Side-chain replacements in a nanobody against an adaptin-like domain

The target is a eukaryotic clathrin/coatomer adaptor adaptin-like N-terminal domain-containing protein.

Target sequence: MVALRNINLIVQRRPTILAHEIKVFFCKYNDPIYVKMEKLEIMIKLASERNIDQVLLEFKEYATEVDVDFVRKGVRAIGRCAIKLERAAERCISVLLELIKIKVNYVVQEAIIVIKDIFRRYPNTYESIIATLCESLDTLDEPEAKASMIWIIGEYAERIDNADELLESFLESFPEEPAQVQLQLLTANSQTLS

Starting nanobody, numbered sequentially rather than by an antibody scheme: EVQLVESGGGLVKPGGSLRLSCAASGFTFSPYTMAWFRQAPGKEREFVSAIRLRGSTSYADSVKGRFTISRDNAKNSLYLQMNSLRAEDTAVYYCAAIRVLLGSRSDPNAYLYWGQGTLVTVSS

Here is the predicted structure of the unmutated complex.
């Protein structure tokens, strides 16, 4: 524990020192959860163009584990690598789409939130996947995931012929939606009218 | 699994009428934009008509005034009423669907799901 925290601090300041040794930090099945969380942080900091394919294979495996908080952090780690490594972003998105196909609802919703962050970082680059993301529209029940999907539809409204119709189900339930979702719906609905 | 199955094709004389149907299964039909495309022998697939959830329609210039697209969301069915048929309407007619229409309604690449087609022959 203390040794991993110290290594994480060193990697934060000098990431190239340990980049060639990234396999040492892969999570083991029986690692305690707090060790897995520290190893995730180290792996994100050590991720590079050279090792990203190996890192993504590990994160994809972590997303199938039992601990929900670890799985969510693993899915978020894929997004953090995409933001850090522009040349790897397409591969990161491909993995996120694979996770969406597994159809475990909290994993799907975490992946959608992550993809929204990637879209915000790289505007007008990956919009071709929006059709696939919207296949999950009717199963979203977490406010952050709903807001993320609504943000995507609104930001790309000029490229989506039927953006107004995609928002319809959220607008029908507007009074019951949390404030976060309501605010995003007002913004996105305005964008479909422009 | 999403399935689109066309029916109602057949042989008809010039000036005649035919009604095509497309039955959809494996998804909730109502949020989809639905379209008809056709492919004549030796030609590329071309746009015929599209209809949105809210009923907004579009037609290729070659069929305007003769063909009418409609949908019945309760029956998960799409229809194409074809009147005043001409020899140049001879083609395999395809049903297509998409939930998020990126780009043009007339672009076959904008549609994700396709039926197998039904043949319409207009001949004396």

Every structure and binding effect described here is computed, not measured.

Trial 1 applies p.Thr33Val + p.Leu101Val to the starting binder, and predicted binding improves. In CDR1, Val33 rests against the target's Asn162, which threonine only grazed. In CDR3, Val101 keeps leucine's backbone hydrogen bonds to target Asp161 and Asn162, suggesting that a long side chain is unnecessary there. Either replacement could be responsible, and both enter the working design.

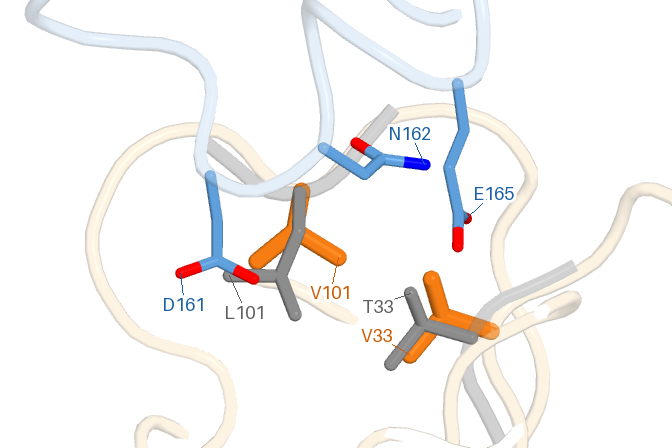
The p.Thr33Val + p.Leu101Val sites, with old side chains gray, new ones orange, and target Asp161, Asn162 and Glu165 blue. Throughout, dashed lines are the polar contacts of just the one model drawn; the discussion ignores those that don't recur across predictions.

Trial 2, p.Tyr32Arg + p.Val100Ile, gives a complex predicted to be less tight than the working design's. Tyr32 in CDR1 hardly met the target, whereas arginine forms a salt bridge with its Asp138. Ile100 in CDR3 adds target Ile130 to valine's contacts. However, the binder's Arg52 loses its salt bridge to Glu165, and the new contacts may not repay that rearrangement. Neither replacement is kept.

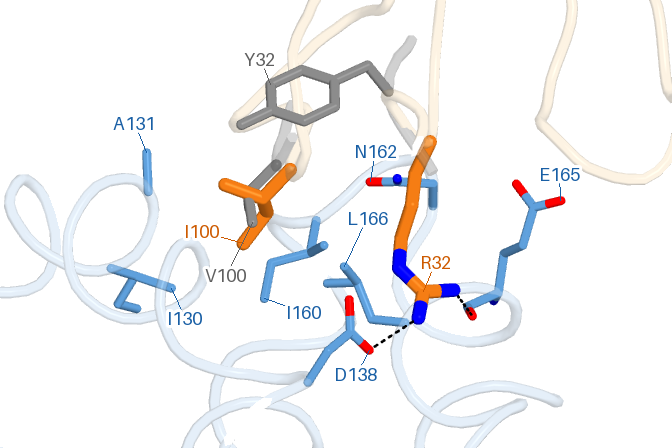
The p.Tyr32Arg + p.Val100Ile sites near target Ile130, Asp138 and Leu166.

Following p.Tyr32Asp + p.Arg52Thr in trial 3, the target is expected to be bound less well than by the working design. Arg52 in CDR2 paired with target Asp164 and Glu165; threonine hydrogen-bonds to Glu165 but offers no charge. Asp32 makes only faint contacts. Removing a positive charge and adding a negative one probably suits this acidic surface poorly.

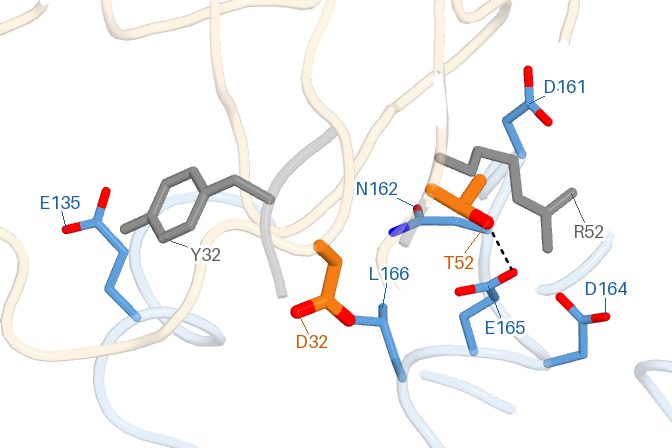
The p.Tyr32Asp + p.Arg52Thr sites with target Asn162, Asp164 and Glu165.

Trial 4 sets p.Arg54Val + p.Arg99Ser against the working design: the variant is predicted to bind far more weakly. The binder's Arg54 in CDR2 and Arg99 in CDR3 formed salt bridges with target Glu168 and Asp138, respectively. The variant cannot be placed reliably, so the loss of these charge pairs is only a plausible explanation.

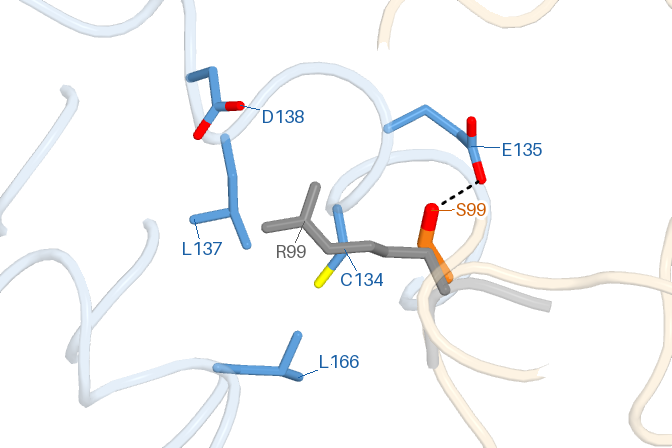
The p.Arg99Ser site beside target Cys134, Leu137 and Asp138.

With p.Gly103Arg + p.Arg105Asn in trial 5, the binder is modelled as holding the target more loosely. In CDR3, Gly103 made a backbone hydrogen bond with target Arg159, and Arg105 paired with Asp161. No dependable arrangement emerges for the variant. Arginine may fit poorly beside Arg159, while asparagine cannot supply a salt bridge.

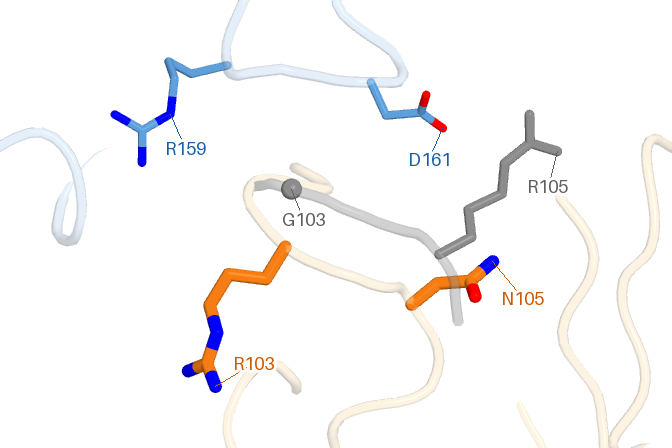
The p.Gly103Arg + p.Arg105Asn sites with target Arg159 and Asp161.

Under p.Tyr32Asn + p.Leu102Lys in trial 6, predicted binding is severely impaired. The binder's Tyr32 only brushed target Glu135, while Leu102 in CDR3 lay against Ser128. The new contacts are uncertain, but a charged lysine may be costly where leucine sat against the target's helix.

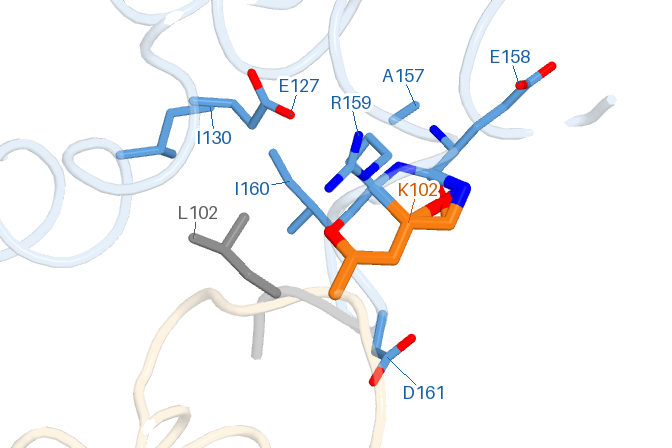
The p.Leu102Lys site among target Glu127, Ile130, Arg159 and Ile160.

Trial 7, p.Arg54Asp + p.Leu102Ala, yields a complex predicted to be much looser than the working design's. Its geometry is unresolved. Aspartate would put a negative charge where the binder's Arg54 met target Glu165 and Glu168, inviting repulsion, and alanine may be too short to reach Ser128 as leucine did.

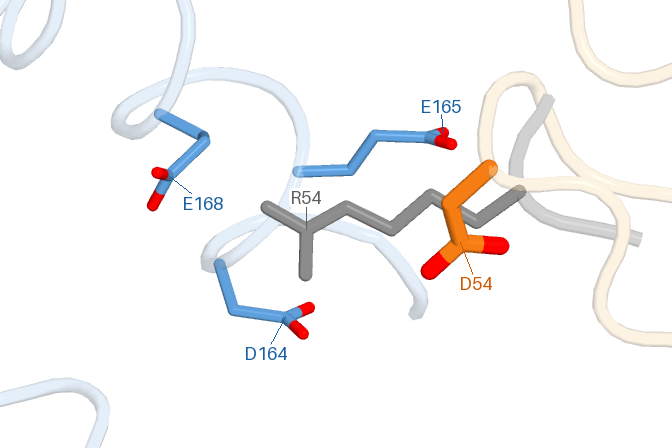
The p.Arg54Asp site facing target Asp164, Glu165 and Glu168.

After p.Arg54His + p.Val101Thr in trial 8, the target is expected to be bound less well than by the working design. The binder's His54 still lies against target Glu165 and Glu168, but a hydrogen bond replaces the salt bridge to Glu168. Thr101 retains valine's contacts. The lost charge is the more visible explanation, though threonine's polarity could also matter.

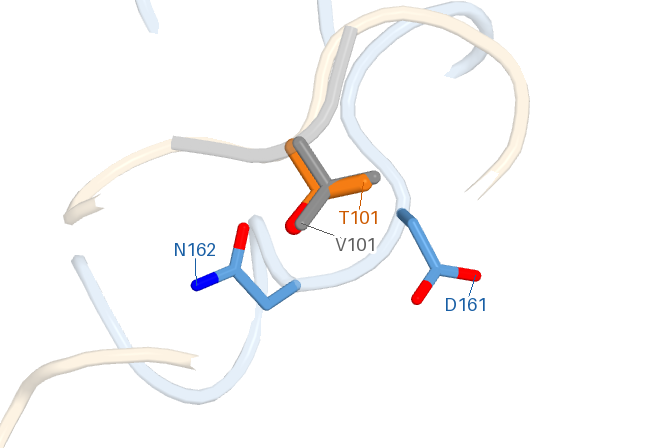
The p.Val101Thr site beside target Asp161 and Asn162.

Trial 9 compares p.Leu53Ser + p.Arg99Phe with the working design: the variant is predicted to bind more tightly. Ser53 in CDR2 adds a hydrogen bond to target Glu165. Phe99 gives up arginine's salt bridge to Asp138 and settles against target Cys134 and Leu166, keeping the backbone bond to Asn162. A hydroxyl near an acid and a ring on a nonpolar patch both seem well matched, and the two are carried forward.

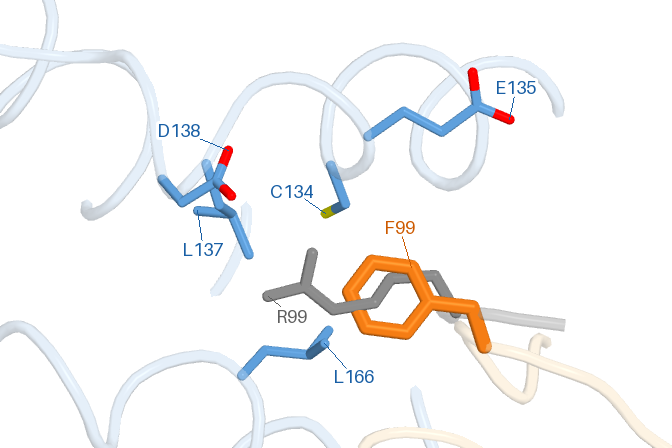
The p.Arg99Phe site with target Cys134, Asp138 and Leu166.

With p.Leu102Ile + p.Arg105Ile in trial 10, the binder's predicted grip loosens. Ile102 loses leucine's contact with target Ser128 and only skims Ile130, Arg159 and Ile160. Ile105 scarcely reaches target Asp161, arginine's former salt-bridge partner, and the binder's Arg52 loses its bridge to Asp164. Any of these losses could contribute.

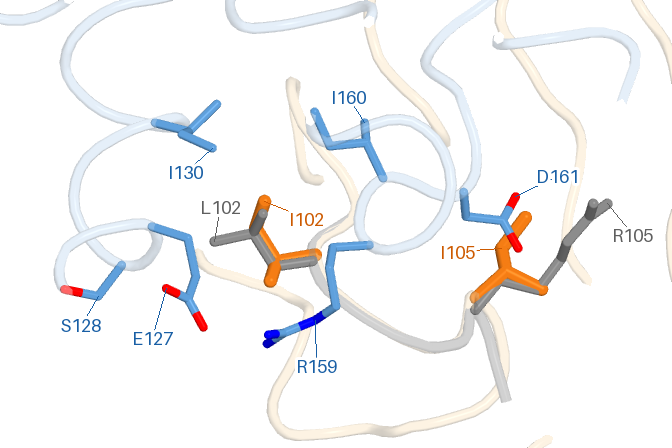
The p.Leu102Ile + p.Arg105Ile sites near target Ser128, Ile130 and Asp161.

Under p.Val100Leu + p.Leu102Gln in trial 11, computed binding is greatly impaired. The binder's Val100 nestled among target Ala131, Cys134 and Leu166. The variant has no trustworthy placement, but leucine may crowd that patch, and polar glutamine may be a poor substitute for Leu102 against the helix.

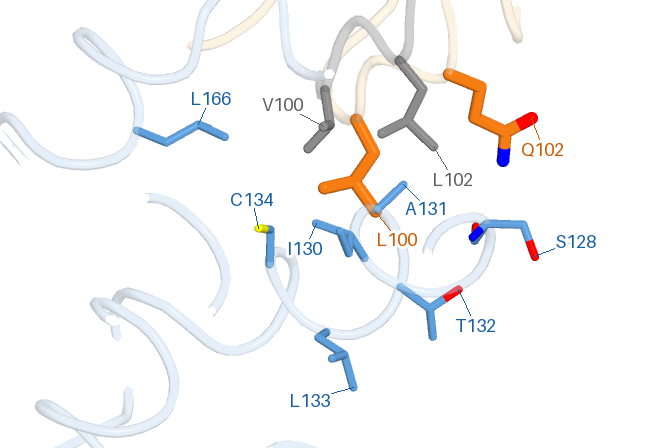
The p.Val100Leu + p.Leu102Gln variant laid onto the working design's pose, with target Ser128, Ala131, Cys134 and Leu166.

Trial 12, p.Val33Tyr + p.Arg52Lys, gives a complex predicted to be less tight than the working design's. Tyr33 adds a hydrogen bond to target Asp161. Lys52 keeps the salt bridge to Asp164 but loses arginine's bridge to Glu165 and its contact with Asn162. Charge alone may be insufficient here, since arginine's broad tip can engage several partners at once.

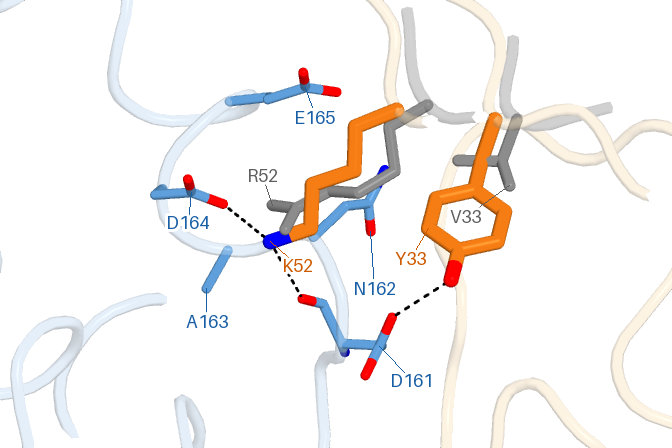
The p.Val33Tyr + p.Arg52Lys sites along target Asp161 to Glu165.

Following p.Val100Ile + p.Leu102Ile in trial 13, the target is expected to be bound far less well than by the working design. Ile100 keeps valine's contacts and adds target Ile160, while Ile102 again loses Ser128. Side-chain shape may matter in this part of CDR3, but these modest contact changes do not explain so large a drop.

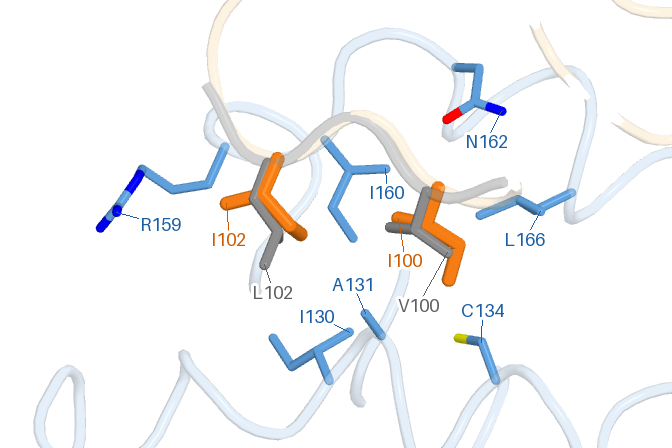
The p.Val100Ile + p.Leu102Ile sites among target Ile130, Ala131, Cys134 and Ile160.

Trial 14 sets p.Val33Thr + p.Ile98Ala against the working design: the variant is predicted to bind more tightly. The binder regains its original Thr33, which only grazes target Asn162 and Glu165. At the start of CDR3, neither Ile98 nor Ala98 touches the target consistently. The contacts do not explain the gain, though a smaller residue might let the loop settle differently. Both replacements join the working design.

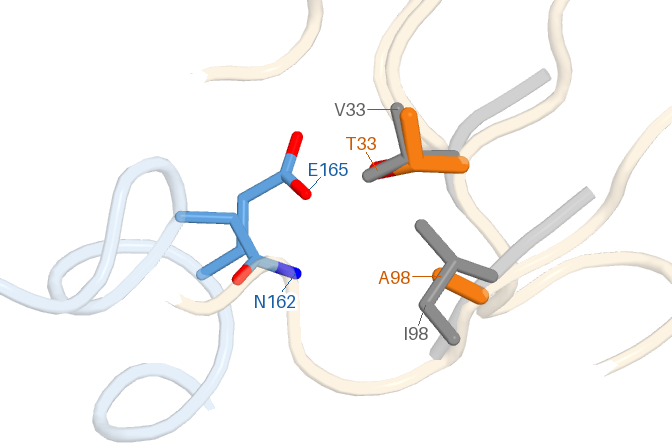
The p.Val33Thr + p.Ile98Ala sites with target Asn162 and Glu165.

With p.Arg52Thr + p.Phe99Val in trial 15, the binder is modelled as holding the target much more loosely. Its Arg52 bridged to target Asp164 and Glu165, and its Phe99 covered Cys134 and Leu166. The smaller residues probably weaken both areas, although the variant's position is too uncertain to confirm this.

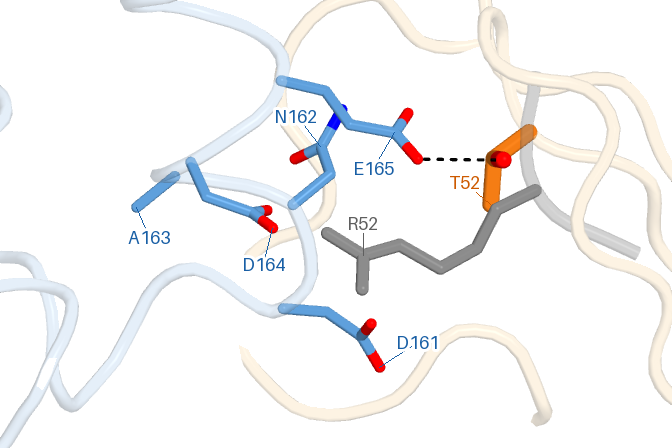
The p.Arg52Thr site beside target Asn162, Asp164 and Glu165.

Under p.Arg54Asn + p.Val101Gln in trial 16, predicted binding is sharply impaired. Asparagine cannot reproduce the salt bridges from the binder's Arg54 to target Glu168 and Glu172. Flexible glutamine may also support the backbone bonds to target Asp161 and Asn162 less well than valine. Without a reliable model of the complex, both ideas remain inferences.

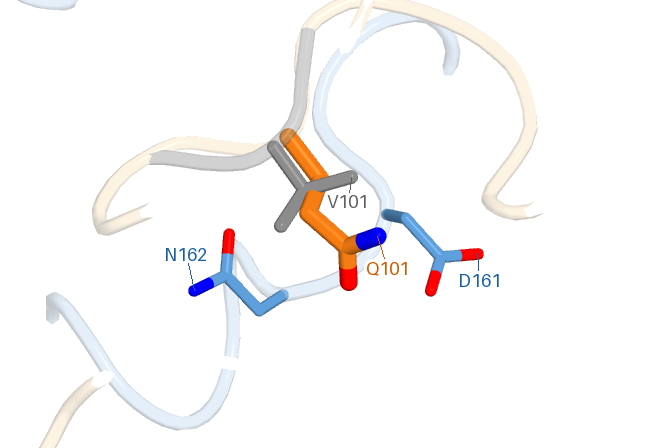
The p.Val101Gln site next to target Asp161 and Asn162.

Trial 17, p.Arg52Gly + p.Leu112Tyr, produces a complex predicted to be far looser than the working design's. Gly52 retains only a trace of contact with target Glu165, losing arginine's salt bridges and its hydrogen bond to the Asp161 backbone. In CDR3, Leu112 merely brushed target Glu135, and tyrosine finds no lasting partner. The missing arginine is the likelier cause, though it is not tested alone.

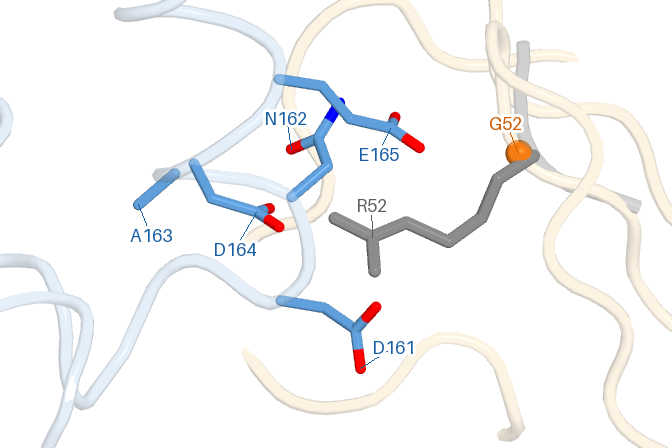
The p.Arg52Gly site facing target Asp161, Asp164 and Glu165.

The best design overall is the working design from trial 14, which differs from the start by p.Leu53Ser + p.Ile98Ala + p.Arg99Phe + p.Leu101Val. It is predicted to bind far better than the start, with moderate confidence in the modelled interface.

Final sequence: EVQLVESGGGLVKPGGSLRLSCAASGFTFSPYTMAWFRQAPGKEREFVSAIRSRGSTSYADSVKGRFTISRDNAKNSLYLQMNSLRAEDTAVYYCAAAFVVLGSRSDPNAYLYWGQGTLVTVSS

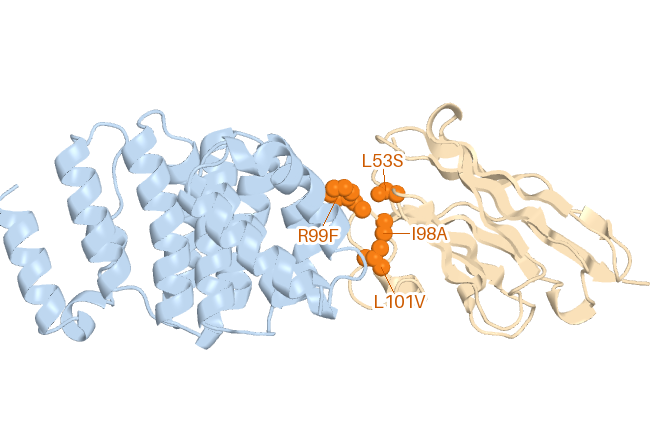
The whole final complex, with the target pale blue, the binder pale orange and the side chains that differ from the start as orange spheres.

For this target, the predictions favor a positively charged CDR2 facing the acidic helix. The binder's Arg52 pairs with target Asp164 and Glu165, and its Arg54 with Glu168 and Glu172, while the small, polar Ser53 hydrogen-bonds to Glu165. In CDR3, Arg105 adds a salt bridge to target Asp161.

They also favor particular nonpolar shapes in CDR3: aromatic Phe99 and compact Val100 on the target patch around Cys134 and Leu166, and Leu102 against Ser128. The binder's Val101 and Gly103 hold the target's Arg159 to Asn162 stretch through backbone hydrogen bonds, and a small Ala98 accompanies them without steady contact. Because replacements come in pairs, each individual preference is an inference.

The changes to avoid are those that recur in variants with weaker predicted binding: removing the binder's Arg52, Arg54 or Arg105, enlarging Val100, or exchanging Leu102, even for isoleucine.